Mutating a minibinder against a Lactobacillaceae ABC transporter domain-containing protein

The binder covered a largely hydrophobic surface, rich in phenylalanines and edged with charged side chains, on an ABC transporter domain-containing protein from Lactobacillaceae.

Target sequence: MPAAQVTILSHRRFSADFSTMSTGKYATLLPIDDTTRKGSIPVKQLQIDQLDKSFDKQIIFQDANYTFDQGKVYGLLGRNGSGKSTLFNMIARNIPTDGGQILIDADDGRGPQADYEDITVSMVYTQPHLPVFMTGAEFVKFFIEINSRRLTAVHTSQNAQDFLDMAGLSEADSNKLLRDFSEGMRNKLQMVVSLMLKPPVLLLDEPLTTVDVVAAHEMQQMIVDMKADSVVVFSTHIMQLAQDICDAVVLLHNHQLEELTGLDIHSQAFEDAVIARLTDEVTADDQQ

Starting binder, 63 residues: MTKVVELVELDDDDDDDDDGGRKWELRVWDEDDGPDSPDSARVRVYNPEEAMIILKYFGPYFF

Computed backbone of the complex, before any changes:
């Protein structure tokens, strides 16, 4: 029987095309400049510049501005539906902006660039959509194989056992299907593979909500350790988590991004100020 | 550098009897290296739909 072939388009098209693809579809291979040889370049800043985003008539961002620096863990706090995941998806290029720009200033002398497809942006999701029909061992092996050049460039192990050990998986667990992992095991595996790439931009969408106390502590330390070489931003609705691990807190309210300054993050006064800002949110749209 | 993705239906005569019919192989490699490179990635799947799910998850890492 003749072999069936699947050809992948560019990184950007690949992500969009697969949201609607059915079994047996094929894509035409297009030439793509492979800049993974630059993927280990440190990122100084992630800049949100005059960002606009709406869904239908619901405004999410309107002329939003903020700069995330390498070397800090940022907590992004906001009410549900305020746009935390939307921001991350725009940074990761999973969805387009409607206006303004998202820029990365890499430590390469070029200054802020809107074209950052050569920069690794890793997202860690609360509910990862792992291919659950693979075993843990199969998943890690394939992950290492497809990322071998990047793992070499960032001087990270390419030994599957090192990934499995960091994820806390026994040999017996590693041979189970991901479908049979607990939610905590799948979340930890997702985090480990994402961190081993040493991404210059790391985005965590509501992390640590489904893991036990010991796993949560270990994962928090992994997140904190990444700030030395990365821009690290996590979204949360849990004030205590933000107070435990963040160096800065950014509020998403009134379609803007605002760092709350002038207060000790670990204080009750800070917590009160955050709640006050999010509770007092008023939209001009409601008054027209 | 361009990633090449190939999905191949393997012959039933191959040594697949212990897997219970994972007769498809998803292959990914850098175009410059060729399909037999030691850096190529391969995984066995039951059907093309599983291959597409894998590609959807790993796709952000290809480029």
């Amino acid at each position: 029987m003749p072999a069936a072939q699947v050809t992948i388009l560019s990184h950007r098209r690949f992500s969009a095309d697969f949201s609607t693809m059915s079994t047996g579809k094929y894509a035409t291979l297009l030439p793509i400049d492979d800049t993974t040889r630059k993927g280990s370049i440190p990122v100084k800043q992630l800049q949100i510049d005059q960002l606009d985003k709406s869904f239908d008539k619901q405004i999410i961002f309107q002329d939003a501005n903020y700069t995330f620096d390498q070397g800090k863990v940022y907590g992004l706090l906001g009410r549900n539906g305020s746009g935390k995941s939307t921001l991350f998806n725009m940074i990761a290029r999973n969805i387009p902006t409607d206006g303004g720009q998202i820029l990365i200033d890499a430590d390469d002398g070029r200054g802020p660039q809107a074209d950052y497809e050569d920069i690794t942006v890793s997202m860690v999701y609360t509910q990862p959509h792992l291919p659950v029909f693979m075993t843990g061992a199969e998943f890690v092996k394939f992950f290492i194989e497809i990322n071998s050049r990047r793992l070499t460039a960032v001087h990270t192990s390419q030994n599957a056992q090192d990934f499995l050990d960091m994820a806390g998986l026994s040999e017996a667990d590693s041979n189970k299907l991901l479908r049979d992992f607990s939610e905590g095991m799948r979340n930890k595996l997702q985090m480990v593979v994402s961190l081993m790439l040493k991404p210059p931009v790391l985005l965590l969408d509501e992390p640590l909500t489904t893991v036990d106390v010991v796993a949560a502590h270990e994962m928090q330390q992994m997140i904190v350790d990444m700030k030395a070489d990365s821009v690290v931003v996590f979204s949360t609705h849990i004030m205590q988590l933000a107070q435990d691990i963040c160096d800065a807190v950014v509020l998403l309210h009134n379609h803007q991004l605002e760092e709350l300054t002038g207060l000790d993050i670990h204080s009750q006064a800070f917590e009160d100020a955050v709640i006050a800002r999010l509770t007092d949110e008023v939209t001009a749209d409601d008054q027209q | 550098m361009t990633k090449v993705v190939e999905l191949v239906e393997l012959d039933d005569d191959d040594d697949d009897d212990d897997d219970g019919g994972r007769k498809w192989e998803l292959r990914v490699w850098d175009e410059d290296d060729g399909p037999d490179s030691p850096d190529s990635a391969r995984v066995r799947v039951y059907n093309p739909e599983e291959a597409m799910i894998i590609l959807k998850y790993f796709g952000p890492y290809f480029f």

The binder's helix laid Ile54, Tyr57 and Phe58 against a target patch including Phe133, Phe139 and Phe142, while its three strands and their loops added contacts around it. All structures and outcomes here were computed predictions, not laboratory measurements. Each mutant was made from the working design, the best one up to that point.

The first mutant changed Pro48 to Asn, at a helix position with no steady target contact. Predicted binding was about the same, and the mutation was not kept. Asn48 reached target Phe18 and Met21, while binder Phe63 lost target Ile8 and Ile32, so gains and losses may have cancelled.

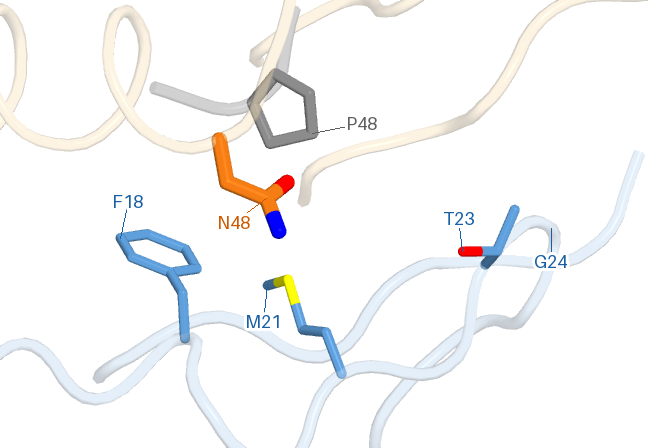
Pro48 to Asn, with the old side chain gray, the new one orange, and target Phe18, Met21, Thr23 and Gly24 blue. Dashes in these pictures mark polar contacts in a single prediction; the text goes by what most predictions agree on, which may be fewer bonds.

Phe63 to Arg replaced the binder's terminal residue, which lay against target Ile8, Ser10, His11 and Ile32. The calculation favored this mutant, and it became the working design. The binder shifted and Arg63 settled against target Glu117. A positive side chain plausibly suited that acidic neighbor and the flexible chain end.

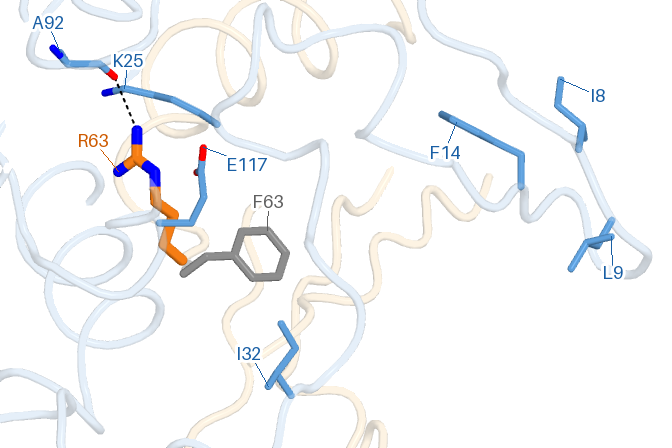
Phe63 to Arg, with target residues including Ile8, Ile32 and Glu117.

Next came Trp24 to Gln and Arg27 to Glu in the second strand, Ser40 to Arg in a loop, and Pro60 to Phe in the helix. Of these, only Ser40 had even grazed the target, at Glu145. The mutant was predicted to bind far more weakly and was discarded. It had no reliable placement on the target, so contacts could not identify the damaging mutation.

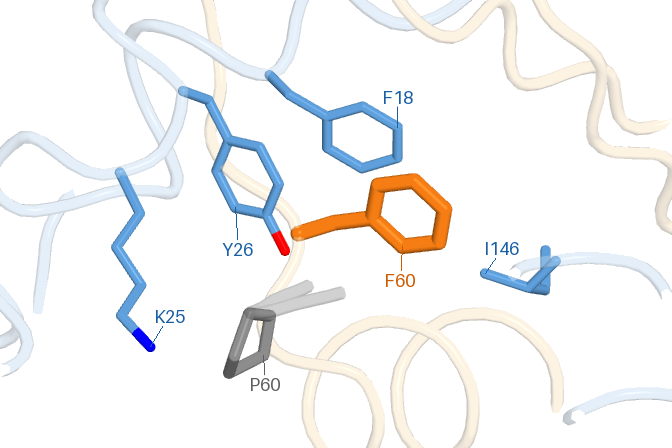
Pro60 to Phe, overlaid on the earlier pose, with target Phe18, Lys25, Tyr26 and Ile146.

Leu26 to Pro in the second strand was combined with Phe58 to Met, Gly59 to Ile and Tyr61 to Phe in the helix. Phe58 had nestled among target Phe139, Phe142, Phe143 and Ile146, and Tyr61 against target Phe143, Asn147 and Leu197. Leu26 had skimmed target Phe142, and Gly59 had no steady partner. This was a much poorer predicted binder and was dropped. No dependable pose emerged. Losing the central ring or breaking a strand with proline could each have been responsible.

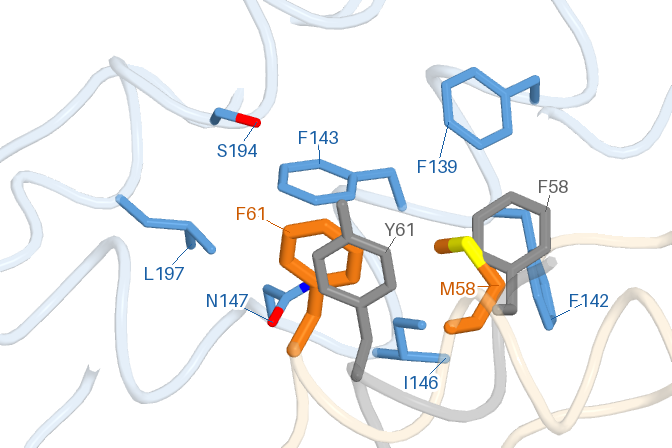
Tyr61 to Phe and Phe58 to Met, with target residues including Phe139, Phe142, Phe143 and Leu197.

Glu9 to Pro altered a first-strand residue with no lasting target contact. The calculation was essentially indifferent, so Glu9 stayed. Proline found no partner either, and although the pose moved and binder Tyr57 reached target His129, no net benefit followed.

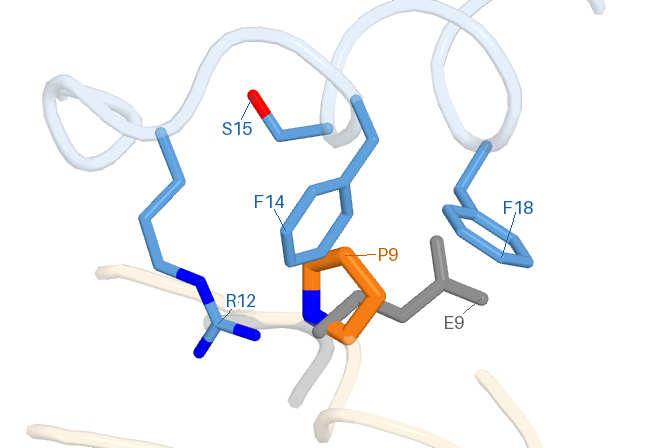
Glu9 to Pro, with target Arg12, Phe14, Ser15 and Phe18.

Two loop mutations, Ser40 to Val and Asn47 to Thr, accompanied Met52 to Gln in the helix. Ser40 had brushed target Glu145, Asn47 had no regular contact, and Met52 had rested on target Met21. The mutant was predicted to bind more tightly, and all three were carried forward. The loop contacts were unchanged, but binder Gln52, Leu7 and Ala51 now met target Phe18. Closer packing around that ring may have helped, though no single mutation could be credited.

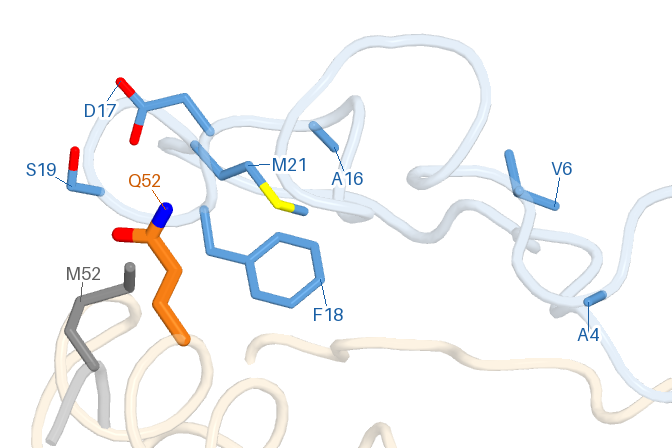
Met52 to Gln, with target residues including Ala16, Asp17, Phe18 and Met21.

Thr2 to Tyr, Lys3 to Arg and Val5 to Ile changed the first strand, alongside Gly59 to Ala in the helix. Thr2 had touched target Leu29, and Lys3 had hydrogen-bonded to the backbone of target Ile146. Val5 had only grazed target residues Tyr26 through Thr28, and Gly59 target Phe14. The result was a better predicted binder and the new working design. Tyr2 covered target Ile8, Leu29 and Pro31, and Ile5 met target Phe14, Thr28 and Leu30, while Ala59 remained marginal. Binder Met1, Arg3 and Ile5 formed backbone hydrogen bonds with target Ile32, Leu30 and Thr28, respectively. This alternating pattern is typical of paired strands, and the pairing probably underlay the group's gain.

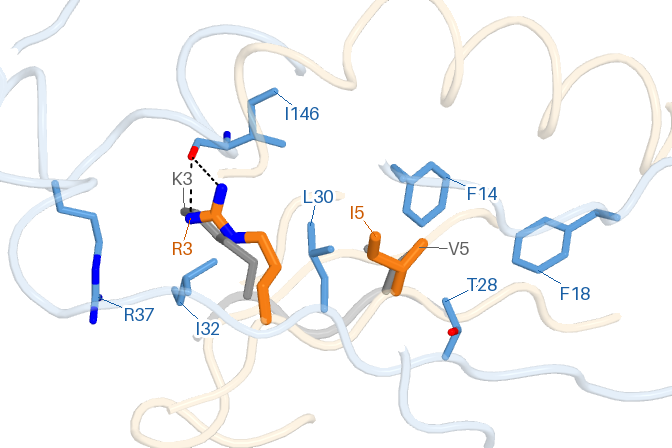
Val5 to Ile and Lys3 to Arg, with target residues including Phe14, Thr28, Leu30 and Ile32.

Val43 to Pro replaced a third-strand residue that leaned on target Phe142. It was strongly disfavored by the calculation and was not kept. Pro43 made no steady contact, and salt bridges from binder Asp30 and Asp33 to target Arg37 and Arg149, respectively, disappeared. Proline lacks the amide hydrogen used in strand pairing, so it likely distorted the binder's sheet.

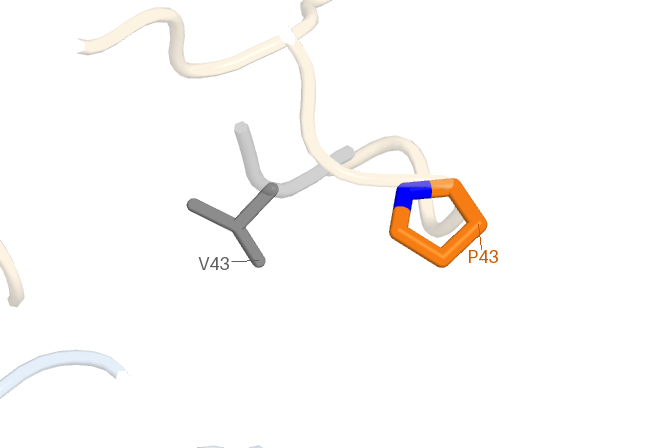
Val43 to Pro, with the old binder overlaid on the new pose and no target residue near enough to draw.

Tyr2 to Thr was paired with Gln52 to Glu. Tyr2 had covered target Ile8, Leu29 and Pro31, while Gln52 by then touched target Asp17 and hydrogen-bonded to the target backbone at Ala16 and Phe18. Predicted binding hardly changed, and the working design stood. In a shifted pose, Thr2 made only faint contact, Glu52 met target Phe14, and binder Arg63 hydrogen-bonded to target Ala92 and Asn94. Neither old side chain seemed essential, although the new bonds may have compensated.

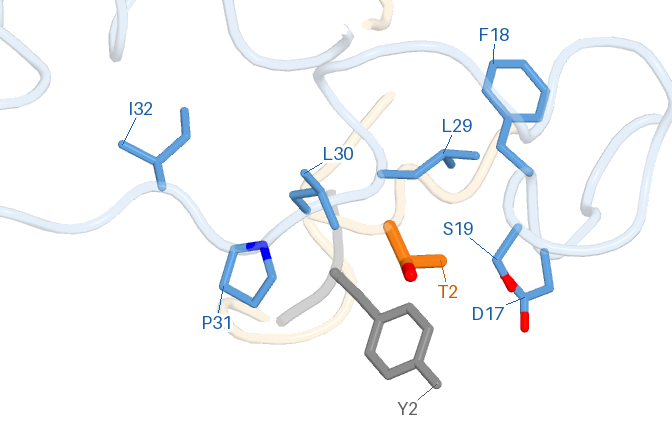
Tyr2 to Thr, with target residues including Leu29, Leu30, Pro31 and Ile32.

Ala41 to Ser came with Gln52 to Ala. Ala41, in the third strand, had sat against target Phe142, Glu145 and Ile146, and Gln52 had bonded to target Ala16 and Phe18. This pair was predicted to bind worse and was set aside. Ser41 hydrogen-bonded to target Glu145 but lost Ile146, and binder Arg42 lost its backbone bond to that glutamate. Ala52 kept neither of glutamine's bonds. Either a hydroxyl beside a hydrophobic patch or the shortened helix side chain could have been the cause.

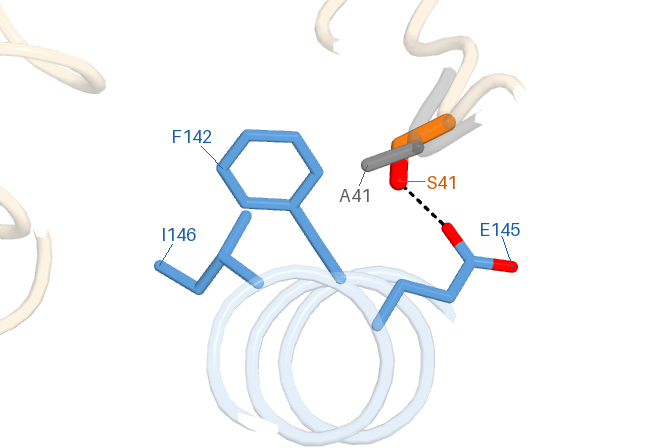
Ala41 to Ser, with target Phe142, Glu145 and Ile146.

Another mutant carried Tyr2 to Lys, Arg3 to Gln, Asp32 to Tyr and Glu49 to Asp. Tyr2 had lain on target Ile8, Leu29 and Pro31, and Arg3 had engaged target Leu30, Ile32 and Ile146. Loop residue Asp32 had skirted target Arg37 and Arg149, and helix residue Glu49 target Ser19. The calculation disfavored the set, and none was retained. Lys2 and Tyr32 had no steady partners, Gln3 scarcely reached target Ile146, and Asp49 stayed peripheral. A loosened start to the first strand was a plausible explanation.

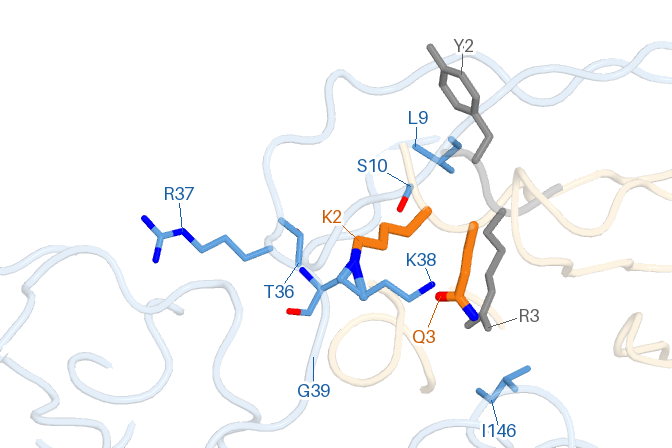
Tyr2 to Lys and Arg3 to Gln, with target residues including Leu9, Ser10, Arg37 and Ile146.

Val43 to Thr and Leu55 to Phe changed a strand residue touching target Phe142 and a helix residue touching target Phe18. Together they were predicted to bind better, and both entered the working design. Thr43 held on to target Phe142, now joined by binder Leu26, and Phe55 met target Phe14. Threonine, branched like valine, probably preserved the strand where proline had not. The new aromatic contact may have helped, but the two mutations were not tested separately.

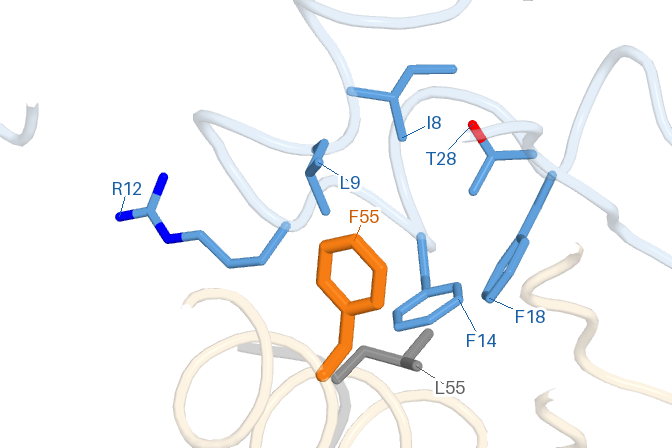
Leu55 to Phe, with target residues including Leu9, Phe14 and Phe18.

Asp18 to Glu lengthened a binder loop residue that had no consistent target contact. The mutant was predicted to bind about equally well and was not adopted. Glu18 also stayed clear of the target, and the unchanged charge presumably left little to distinguish them.

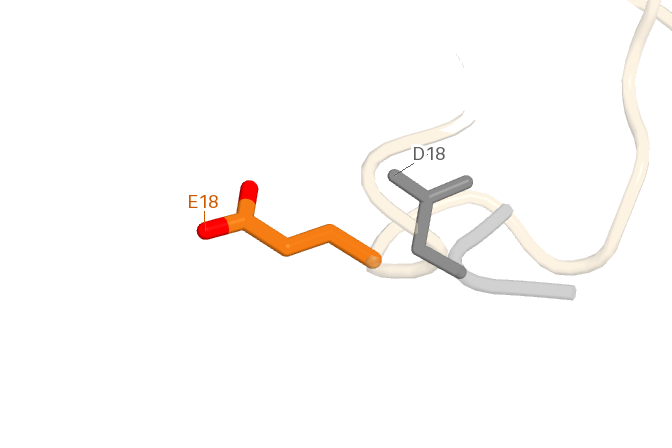
Asp18 to Glu, with the old binder overlaid on the new pose and no target residue within drawing range.

Arg3 to Asp and Glu6 to Gln in the first strand were joined by Asp33 to His and Val40 to Ile in loops. Arg3 had contacted target Leu30, Ile32 and Ile146, close to the like charge of target Arg149. Glu6 and Asp33 had formed salt bridges with target Lys25 and Arg149, respectively, and Val40 had brushed target Glu145. Weaker binding was predicted, so the working design remained. His33 hardly reached the target, and Ile40 stayed marginal. The pose shifted, and the first strand traded backbone bonds with target Thr28 and Ile32 for bonds with target Val6, Ile8 and Ser10. The replaced charges may have helped to select the strand's partner.

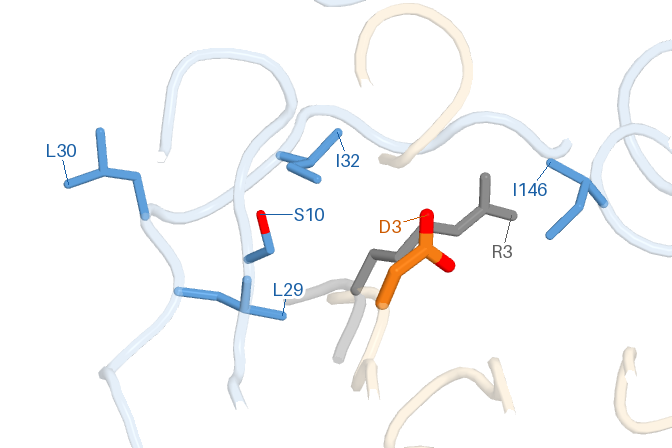
Arg3 to Asp, with target Ser10, Leu29, Leu30, Ile32 and Ile146.

Val4 to Lys in the first strand and Trp24 to Ile in the second came with Gln52 to Asn and Ile54 to Lys in the helix. Val4 had rested on target Leu29, Trp24 had just reached target Gly24, and Gln52 no longer had a regular partner. Ile54 had been tucked among target Pro131, Phe133, Met134 and Phe142. The mutant was predicted to bind far worse and was discarded. It could not be placed on the target with any certainty, leaving no new contacts to examine. A charged lysine in the hydrophobic site of Ile54 was a likely cause, though the other mutations may have contributed.

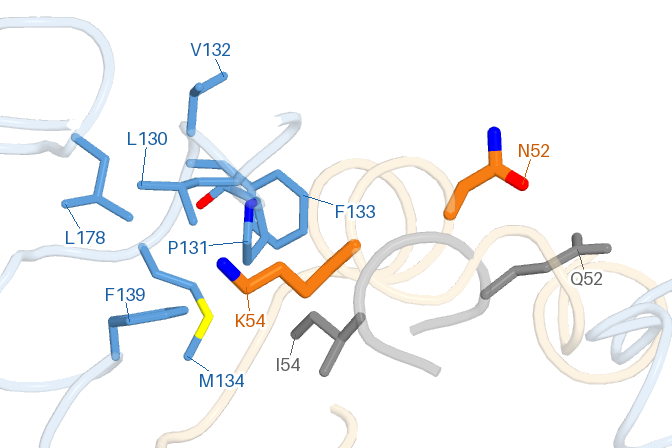
Ile54 to Lys and Gln52 to Asn, overlaid on the earlier pose, with target residues including Pro131, Phe133, Met134 and Phe139.

The best design overall was the one completed by Val43 to Thr and Leu55 to Phe. It also carried Tyr2, Arg3, Ile5, Val40, Thr47, Gln52, Ala59 and Arg63 from earlier mutants. Its interface was modelled with confidence, and it was predicted to bind far more tightly than the starting binder.

Final sequence: MYRVIELVELDDDDDDDDDGGRKWELRVWDEDDGPDSPDVARTRVYTPEEAQIIFKYFAPYFR

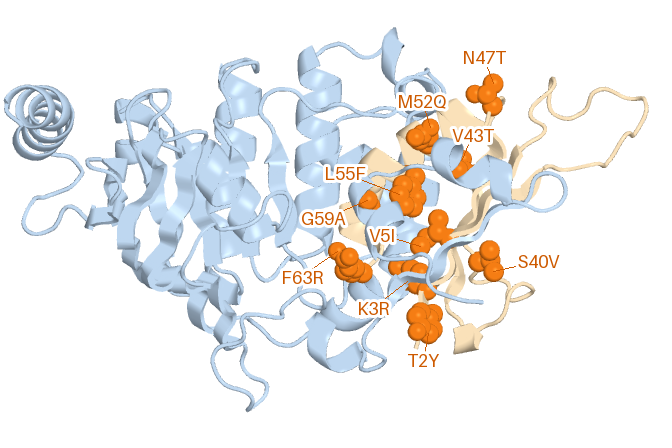
The final complex, with the target pale blue, the binder pale orange and side chains that differ from the start as orange spheres.

The predictions favored a binder with a hydrophobic helix face and a strand paired to the target's own. On the helix, aliphatic Ile53 and Ile54 covered target Pro131 and Phe133. Aromatic Tyr57, Phe58, Tyr61 and Phe62 spanned the patch around target Phe139, Phe143 and Ile146, and Phe55 met target Phe14. On the first strand and its tip, binder positions 1, 3, 5, 7 and 9 bonded to the target backbone from Ile32 to Gly24, with arginine at 3 and isoleucine at 5 in the favored combination.

Beside target Phe142, the favored designs had a small nonpolar residue at binder position 41 and valine or threonine at 43. At the rim, binder Asp30, Asp32 and Asp33 paired with target Arg149, binder Glu6 with target Lys25, and binder Arg22 with target Glu138. The clearest thing to avoid was proline at binder position 43, although proline was tolerated at 9 in an early design. Mutants that placed a charge at 54, removed the ring at 58, put serine at 41 or replaced Arg3 with glutamine or aspartate were also disfavored, but each carried other mutations, so those cautions were less certain.